The starting design is a 68-residue minibinder, two helices joined by an acidic loop, set against a transmembrane protein from Heterotrichida (the target sequence may be just one domain of it).

Target: MTELYFALGCTSMCASLVTASYGYHGGMNYEQKKKWEKAVRYQQLGSIPLLFVGNKKNKHIPGALSAAGVSLFCLPLYYYAKTEDSKFNFAMPWGGVLMMASWLTLGFLA

Starting design: MSEKELLYNGAIEQRYMLKEFLSDEDGDFDDAFDDDDEDGDKAAERFKSIMIRMADEAIKIHKENINQ

The binder's first helix runs along the target's F52, W103, L45 and Y42. Its loop brings aspartates up to the target's K34, K35 and K38 and rests on the target's P93. Its second helix follows a mostly nonpolar stretch of the target from P93 to F108. All structures and effects described here are computed, and none has been confirmed by experiment. Each variant edits the current lead, the best binder so far, which at first is the starting design.

## Variant 1: position 43

A43->E, in the binder's second helix, leaves predicted binding about where it was. Neither alanine nor glutamate makes steady contact with the target, so the new charge has no partner there. The edit is not kept.

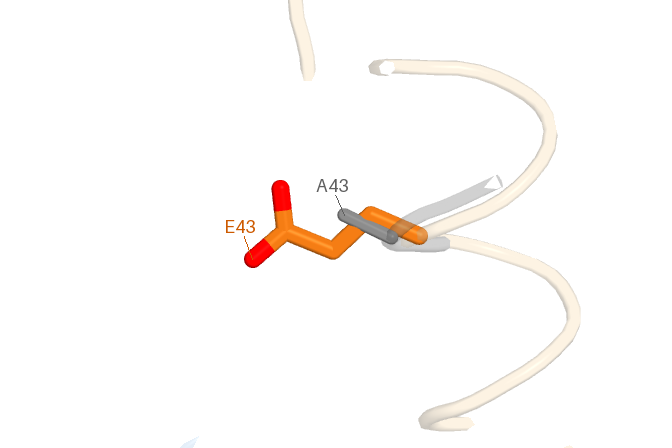
A43->E, with no target residue near enough to draw; close-ups show the old side chain in gray, the new one in orange and target residues in blue. Here and below, any dashes link polar atoms that lie close in one sampled model; the discussion ignores those that don't recur across predictions.

## Variant 2: first helix and loop

Together, A11->S, L18->I, F29->Y and D31->S bring a large predicted loss. In the lead, A11 touches the target's W103, L18 grazes its M100, F29 rests on its P93 and D31 hydrogen-bonds to its Y80. The variant cannot be placed reliably on the target, so no single edit can be blamed, and all are dropped.

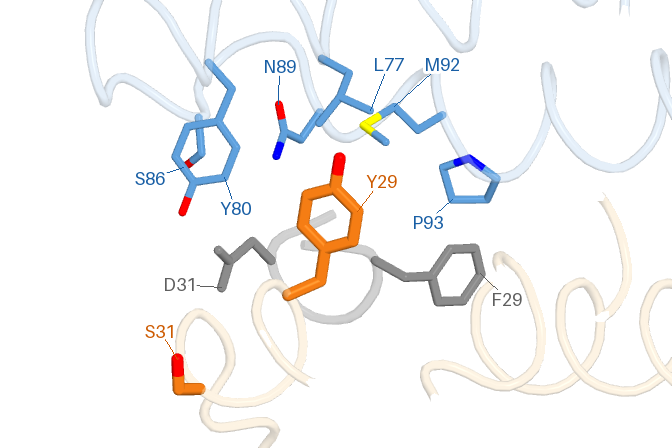
F29->Y and D31->S, laid onto the lead's pose, near the target's Y80, N89, M92 and P93.

## Variant 3: position 26

Reversing a loop charge with D26->K has little predicted effect. The aspartate forms salt bridges with the target's K34 and K35 but also lies near the like-charged E31 of the target. Lysine makes no steady contact. Attraction and repulsion may roughly cancel here, and the lead keeps D26.

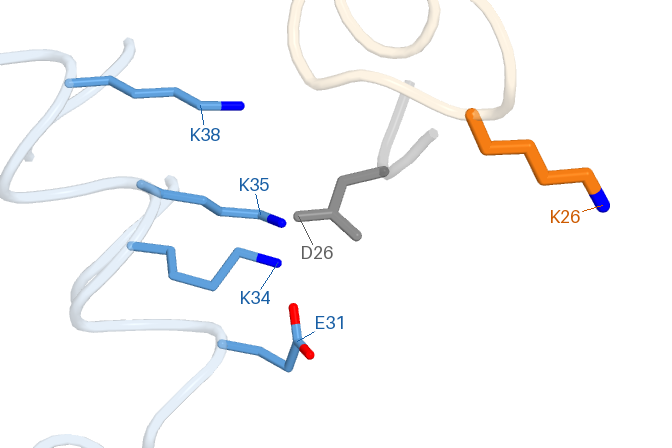
D26->K with the target's E31, K34, K35 and K38.

## Variant 4: position 13

E13->R is expected neither to help nor to hurt. Both side chains reach from the first helix to lie against the target's L45, although arginine also puts a positive charge near the target's R41. That repulsion seems tolerable, perhaps because long, flexible side chains can hold their charged tips apart. E13 stays.

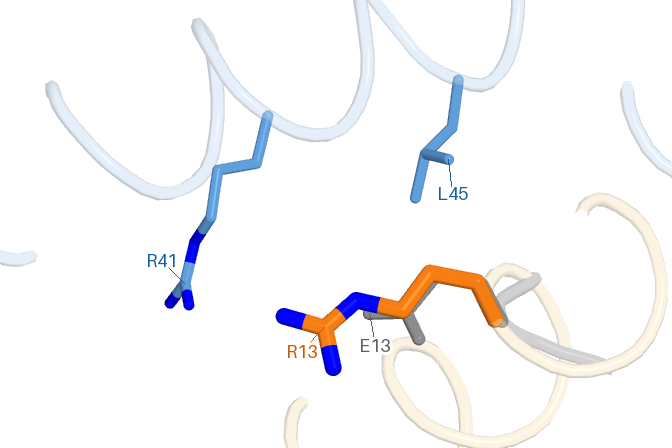
E13->R beside the target's R41 and L45.

## Variant 5: position 31

On its own, D31->S gives a predicted gain. This loop residue trades a hydrogen bond to the target's Y80 for one to the target's N89, while the binder's D26 switches from the target's K35 to K38. A small, neutral hydroxyl may suit this spot better than another carboxylate in an already acidic loop. The variant becomes the current lead, and its result suggests that the loss in variant 2 depended on the other edits.

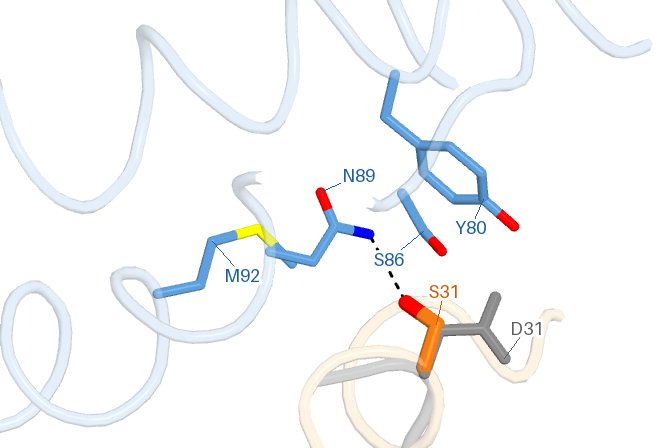
D31->S among the target's Y80, S86, N89 and M92.

## Variant 6: position 61

Predicted binding holds steady with I61->L, late in the second helix. Isoleucine touches the target's L104, G107 and F108, whereas leucine keeps only F108. Close packing across this patch appears to matter little, and the edit is set aside.

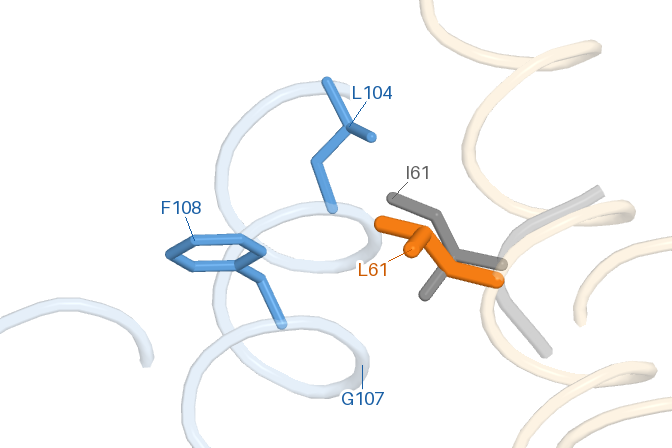
I61->L against the target's L104, G107 and F108.

## Variant 7: position 32

The loop edit A32->H is expected to hurt. Alanine fits against the target's N89 and P93. Histidine keeps both, adds the target's F90 and hydrogen-bonds to the backbone of N89 and F90. However, the binder's S31 loses its hydrogen bond to N89, and its D28 loses a salt bridge to the target's K35. The ring probably makes room for itself at its neighbors' expense, and A32 remains.

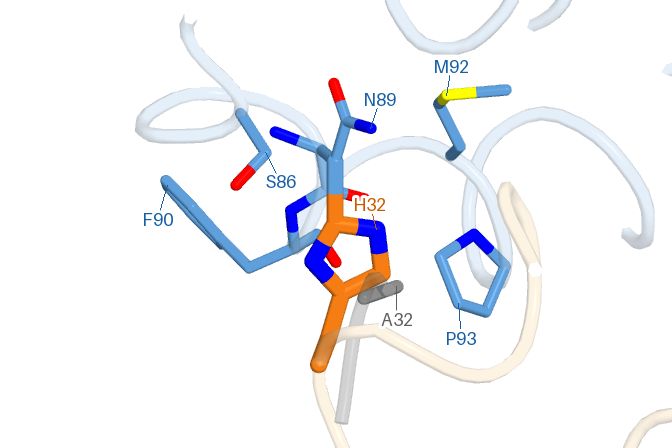
A32->H with the target's N89, F90, M92 and P93.

## Variant 8: position 41

A predicted gain follows from D41->I in the binder's second helix. Neither residue steadily touches the target, and the only other difference is that the binder's I61 slips off the target's L104, so the contacts do not explain the result. An effect on the binder's own fold is possible, since aspartate is a poor helix former. I41 joins S31 in the current lead.

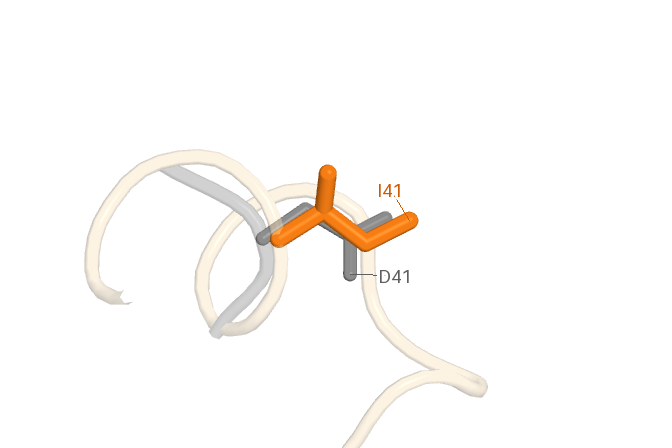
The binder's D41->I, with no target residue close enough to be drawn.

## Variant 9: both helices and the loop

E3->K, F21->Y, D28->S and F47->K are expected to hurt badly, and the variant finds no dependable position on the target. In the lead, E3 pairs with the target's K56 and D28 with its K35 and K38. F21 nestles against target residues including Y42 and F73, and F47 covers the target's P93, W94 and V97. Removing favorable charges while making nonpolar contacts more polar could be costly, but the effects cannot be separated. The lead is unchanged.

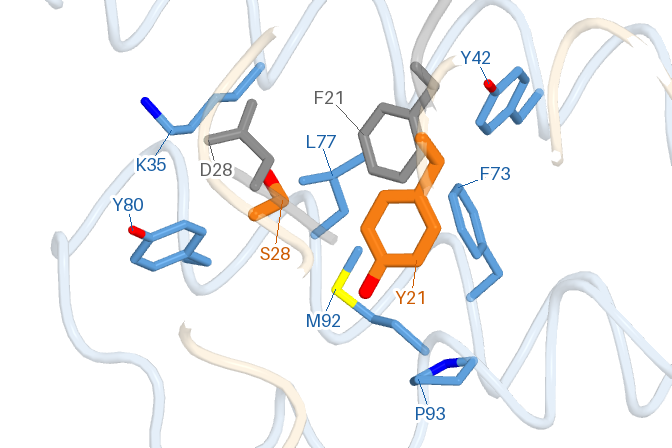
F21->Y and D28->S with the target's K35, Y42, F73, L77 and Y80.

## Variant 10: position 14

Q14->M, in the first helix, produces a predicted loss. Glutamine lies against the target's M100 and W103, and methionine extends this to the target's Y42 and L45. Elsewhere, the binder's E3 loses its salt bridge to the target's K56, and its F21 leaves the target's K38 and L77. Methionine may shift how the helix sits, or the polar amide may be useful in itself. Q14 is retained.

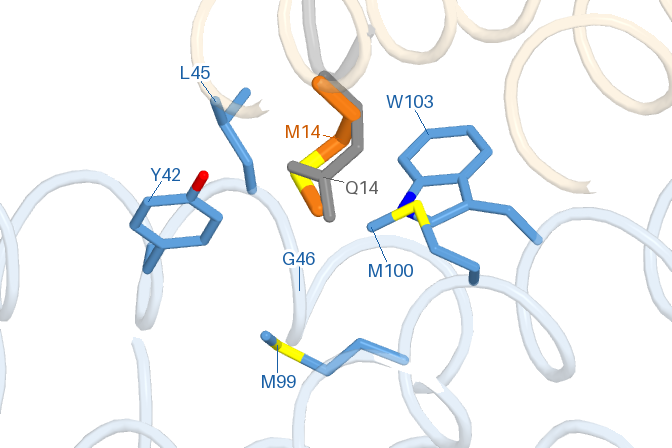
Q14->M among the target's Y42, L45, M100 and W103.

## Variant 11: both helices and the loop

Combining A11->Y, A32->W, F47->V and M51->T leads to a steep predicted loss, with no trustworthy model of the complex. Large rings replace the alanines facing the target's W103 and P93. Shorter side chains replace F47 and M51, which cover the target from P93 to M100. Crowding at some sites and gaps at others are plausible causes, and none of the edits is adopted.

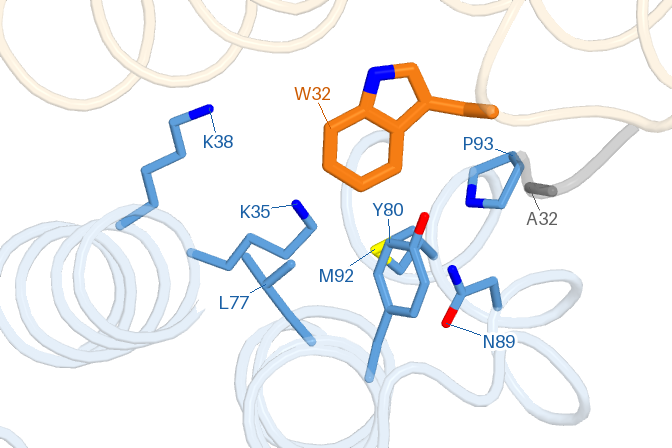
A32->W, laid onto the lead's pose, near the target's Y80, N89, M92 and P93.

## Variant 12: both helices and the loop

The set L18->V, F21->L, D28->T and H62->L causes a large predicted loss. V18 still touches the target's M100 but lacks the backbone hydrogen bond that L18 makes with the target's Y42. L21 keeps the target's Y42 and F73 while losing its K38 and L77. T28 gives up the salt bridges to the target's K35 and K38. L62 touches only the target's G107, forfeiting histidine's hydrogen bond to the backbone of W103 and its packing on W103 and L106. The interface thins in several places at once, and the lead stands.

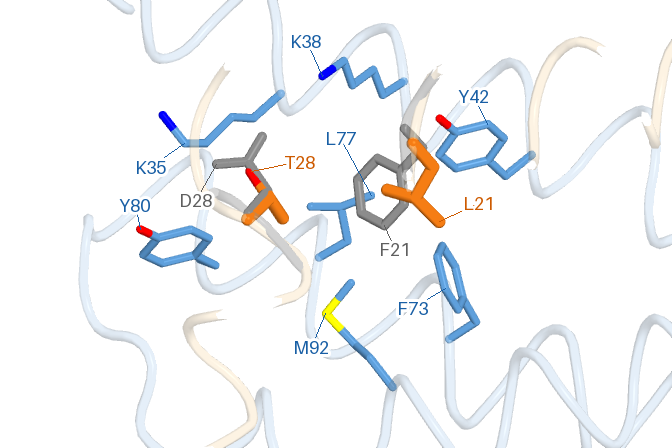
D28->T and F21->L with the target's K35, K38, Y42, F73, L77 and Y80.

## Variant 13: position 28

Taken alone, D28->T is neutral in the prediction. Threonine keeps contact with the target's Y80 and loses the salt bridges to its K35 and K38, but the binder's D26 picks up K35, which may compensate. The loss in variant 12 therefore seems to require its other edits. Here F21 also leaves the target's K38 and L77 at no evident cost, so those contacts alone are unlikely to explain the earlier losses. D28 stays.

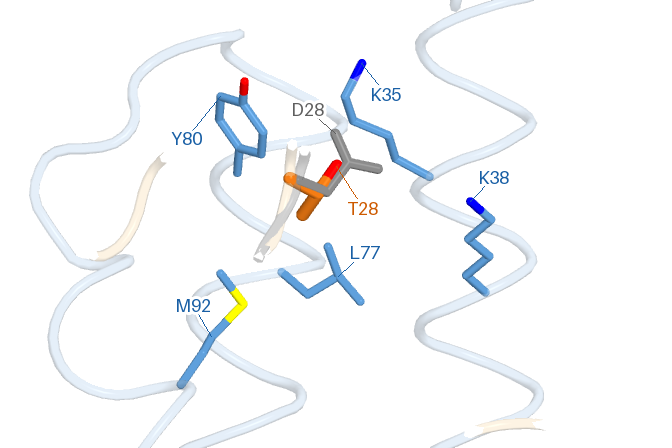
D28->T near the target's K35, K38, L77 and Y80.

## Variant 14: both helices

With E3->L, L7->V, F47->Y and M54->L, the predicted loss is severe and the binder's placement is uncertain. In the lead, E3 and L7 lie against the target's F52, F47 covers its P93, W94 and V97, and M54 spans its V97, M100, A101 and L104. Besides removing the salt bridge to the target's K56, the edits reshape these nonpolar contacts. Which matters most is unresolved, and all are discarded.

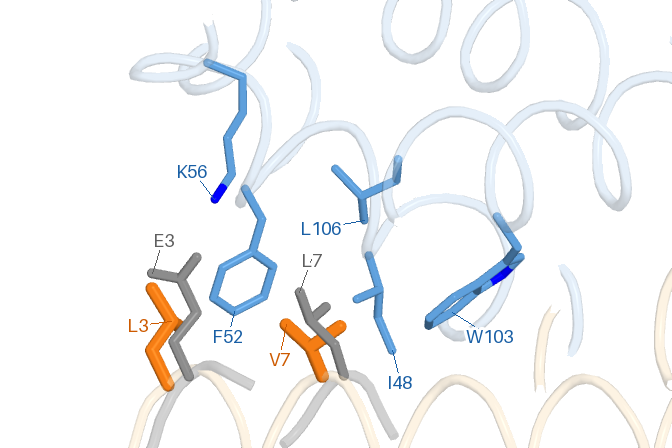
L7->V and E3->L, laid onto the lead's pose, by the target's F52, K56, W103 and L106.

## Variant 15: position 11

A11->I makes no appreciable difference to predicted binding. Both residues touch the target's W103 from the first helix. The neighbors adjust, with the binder's L7 reaching W103 and its Q14 hydrogen-bonding to that residue instead of packing against it. There seems to be room for a larger aliphatic group but no reward for it, so A11 remains.

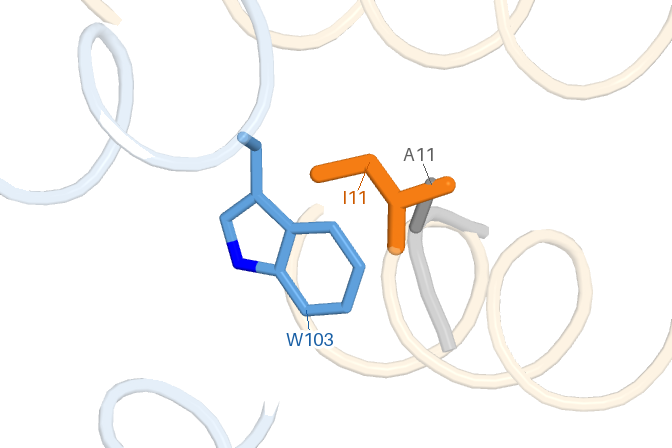
A11->I against the target's W103.

## Variant 16: both helices and the loop

G10->L, M17->A, D37->S and I61->R together are expected to help. Where glycine only brushes the target's W103, leucine lies against both W103 and the target's I48. A17 gives up the target's L45 but keeps its R41 and Y42, and the binder's E20 gains a salt bridge to R41. Position 37 makes no steady contact before or after, and R61 touches the target's G107 and F108 as isoleucine did.

Filling the space above the glycine with a nonpolar, helix-favoring residue is an appealing explanation, though no variant tests it alone. All four edits pass into the current lead.

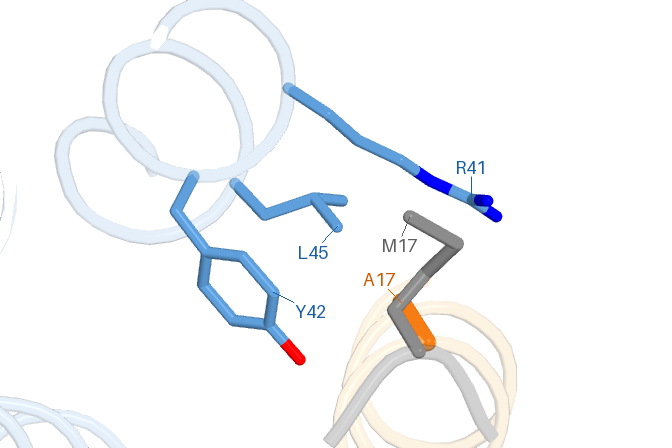
M17->A beside the target's R41, Y42 and L45.

## Variant 17: both helices and the loop

A heavy predicted loss accompanies E3->G, A11->T, A32->L and A58->F, and no reliable pose emerges. Glycine removes the side chain that meets the target's F52 and K56. The other edits enlarge alanines that sit against the target: A11 at W103, A32 at N89 and P93, and A58 at W103 and L104. Crowding is possible, although variant 15 shows that position 11 can take some bulk. The lead is kept.

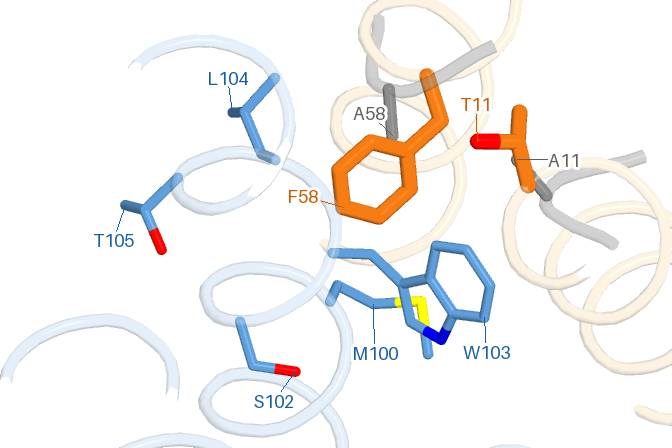
A58->F and A11->T, laid onto the lead's pose, near the target's M100, W103 and L104.

## Variant 18: position 32

The prediction for A32->I is a loss. Isoleucine keeps the target's N89 and P93 and adds its M92, while the binder's L18 loses the target's M100 and its F21 loses the target's L77. Since both a polar ring and an aliphatic side chain fare worse than alanine here, size is the likelier problem. The edit is not carried forward.

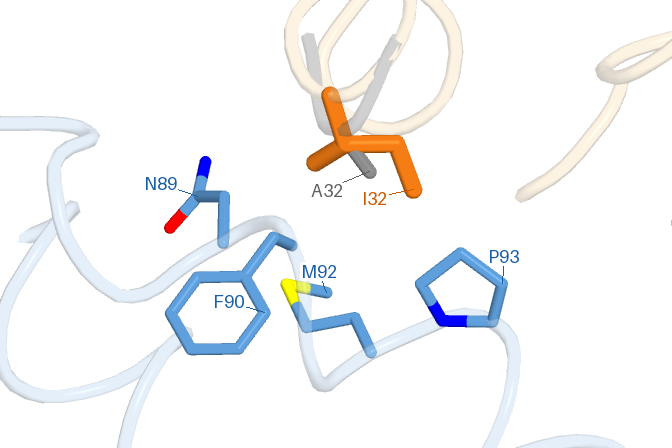
A32->I with the target's N89, F90, M92 and P93.

## Variant 19: both helices and the loop

Q14->L, F33->I, A55->Q and R61->E are expected to hurt greatly, and the complex cannot be modelled with confidence. In the lead, Q14 meets the target's L45, M100 and W103, F33 rests on its P93, A55 skims its M100, and R61 touches its G107 and F108. A nonpolar replacement for Q14 echoes variant 10, but any of these edits could contribute. None is kept.

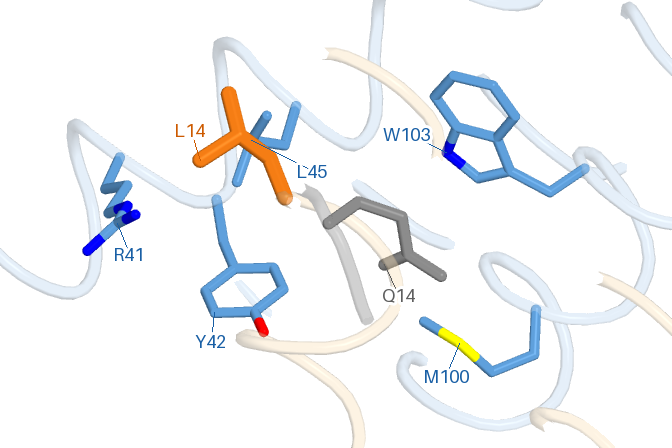
Q14->L, laid onto the lead's pose, among the target's Y42, L45, M100 and W103.

## The final design

The best design overall is variant 16, which carries G10->L, M17->A, D31->S, D37->S, D41->I and I61->R. It represents a large predicted gain over the start, and its interface is modelled with confidence.

Final design: MSEKELLYNLAIEQRYALKEFLSDEDGDFDSAFDDDSEDGIKAAERFKSIMIRMADEAIKRHKENINQ

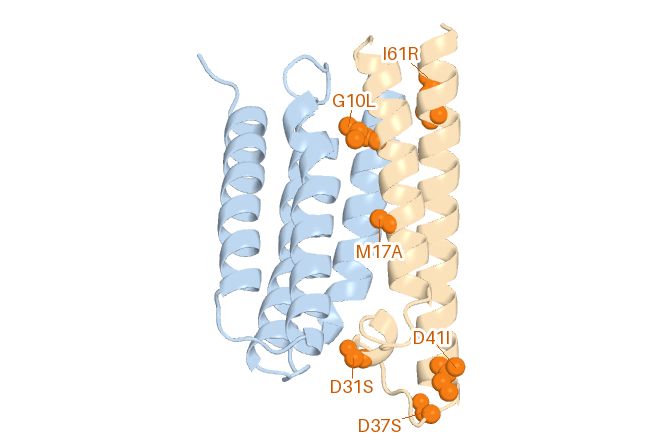
The final complex, with the target in pale blue, the binder in pale orange and the side chains that differ from the start as orange spheres.

The predictions favor a binder that covers the target's nonpolar surface with both helices. On the first, L7, L10 and A11 meet the target's F52, I48 and W103, and the aromatic F21 sits against its Y42 and F73. Glutamine is preferred to methionine at position 14. On the second, F47, M51, M54 and A58 cover the target from P93 to L104, and H62 and N65 hydrogen-bond to its backbone. Most of these residues were changed only in groups or not at all, so their individual importance is inferred.

In the loop, the predictions favor a small hydroxyl at position 31 for the target's N89 and a small side chain at 32, with F29 and F33 resting on the target's P93. The binder's acidic residues complement the target's lysines and R41, though D26 or D28 can be replaced singly at little predicted cost. Positions 11, 13, 43 and 61 also allow some variation.

The changes to avoid are added bulk at position 32, methionine at 14, and reshaping several well-fitted contacts at once. Every variant that edits F21 or F47 carries a large predicted loss, always in company with other edits. Extra contacts at one residue bring no assured gain, so each edit is best judged by what happens across the whole modelled interface.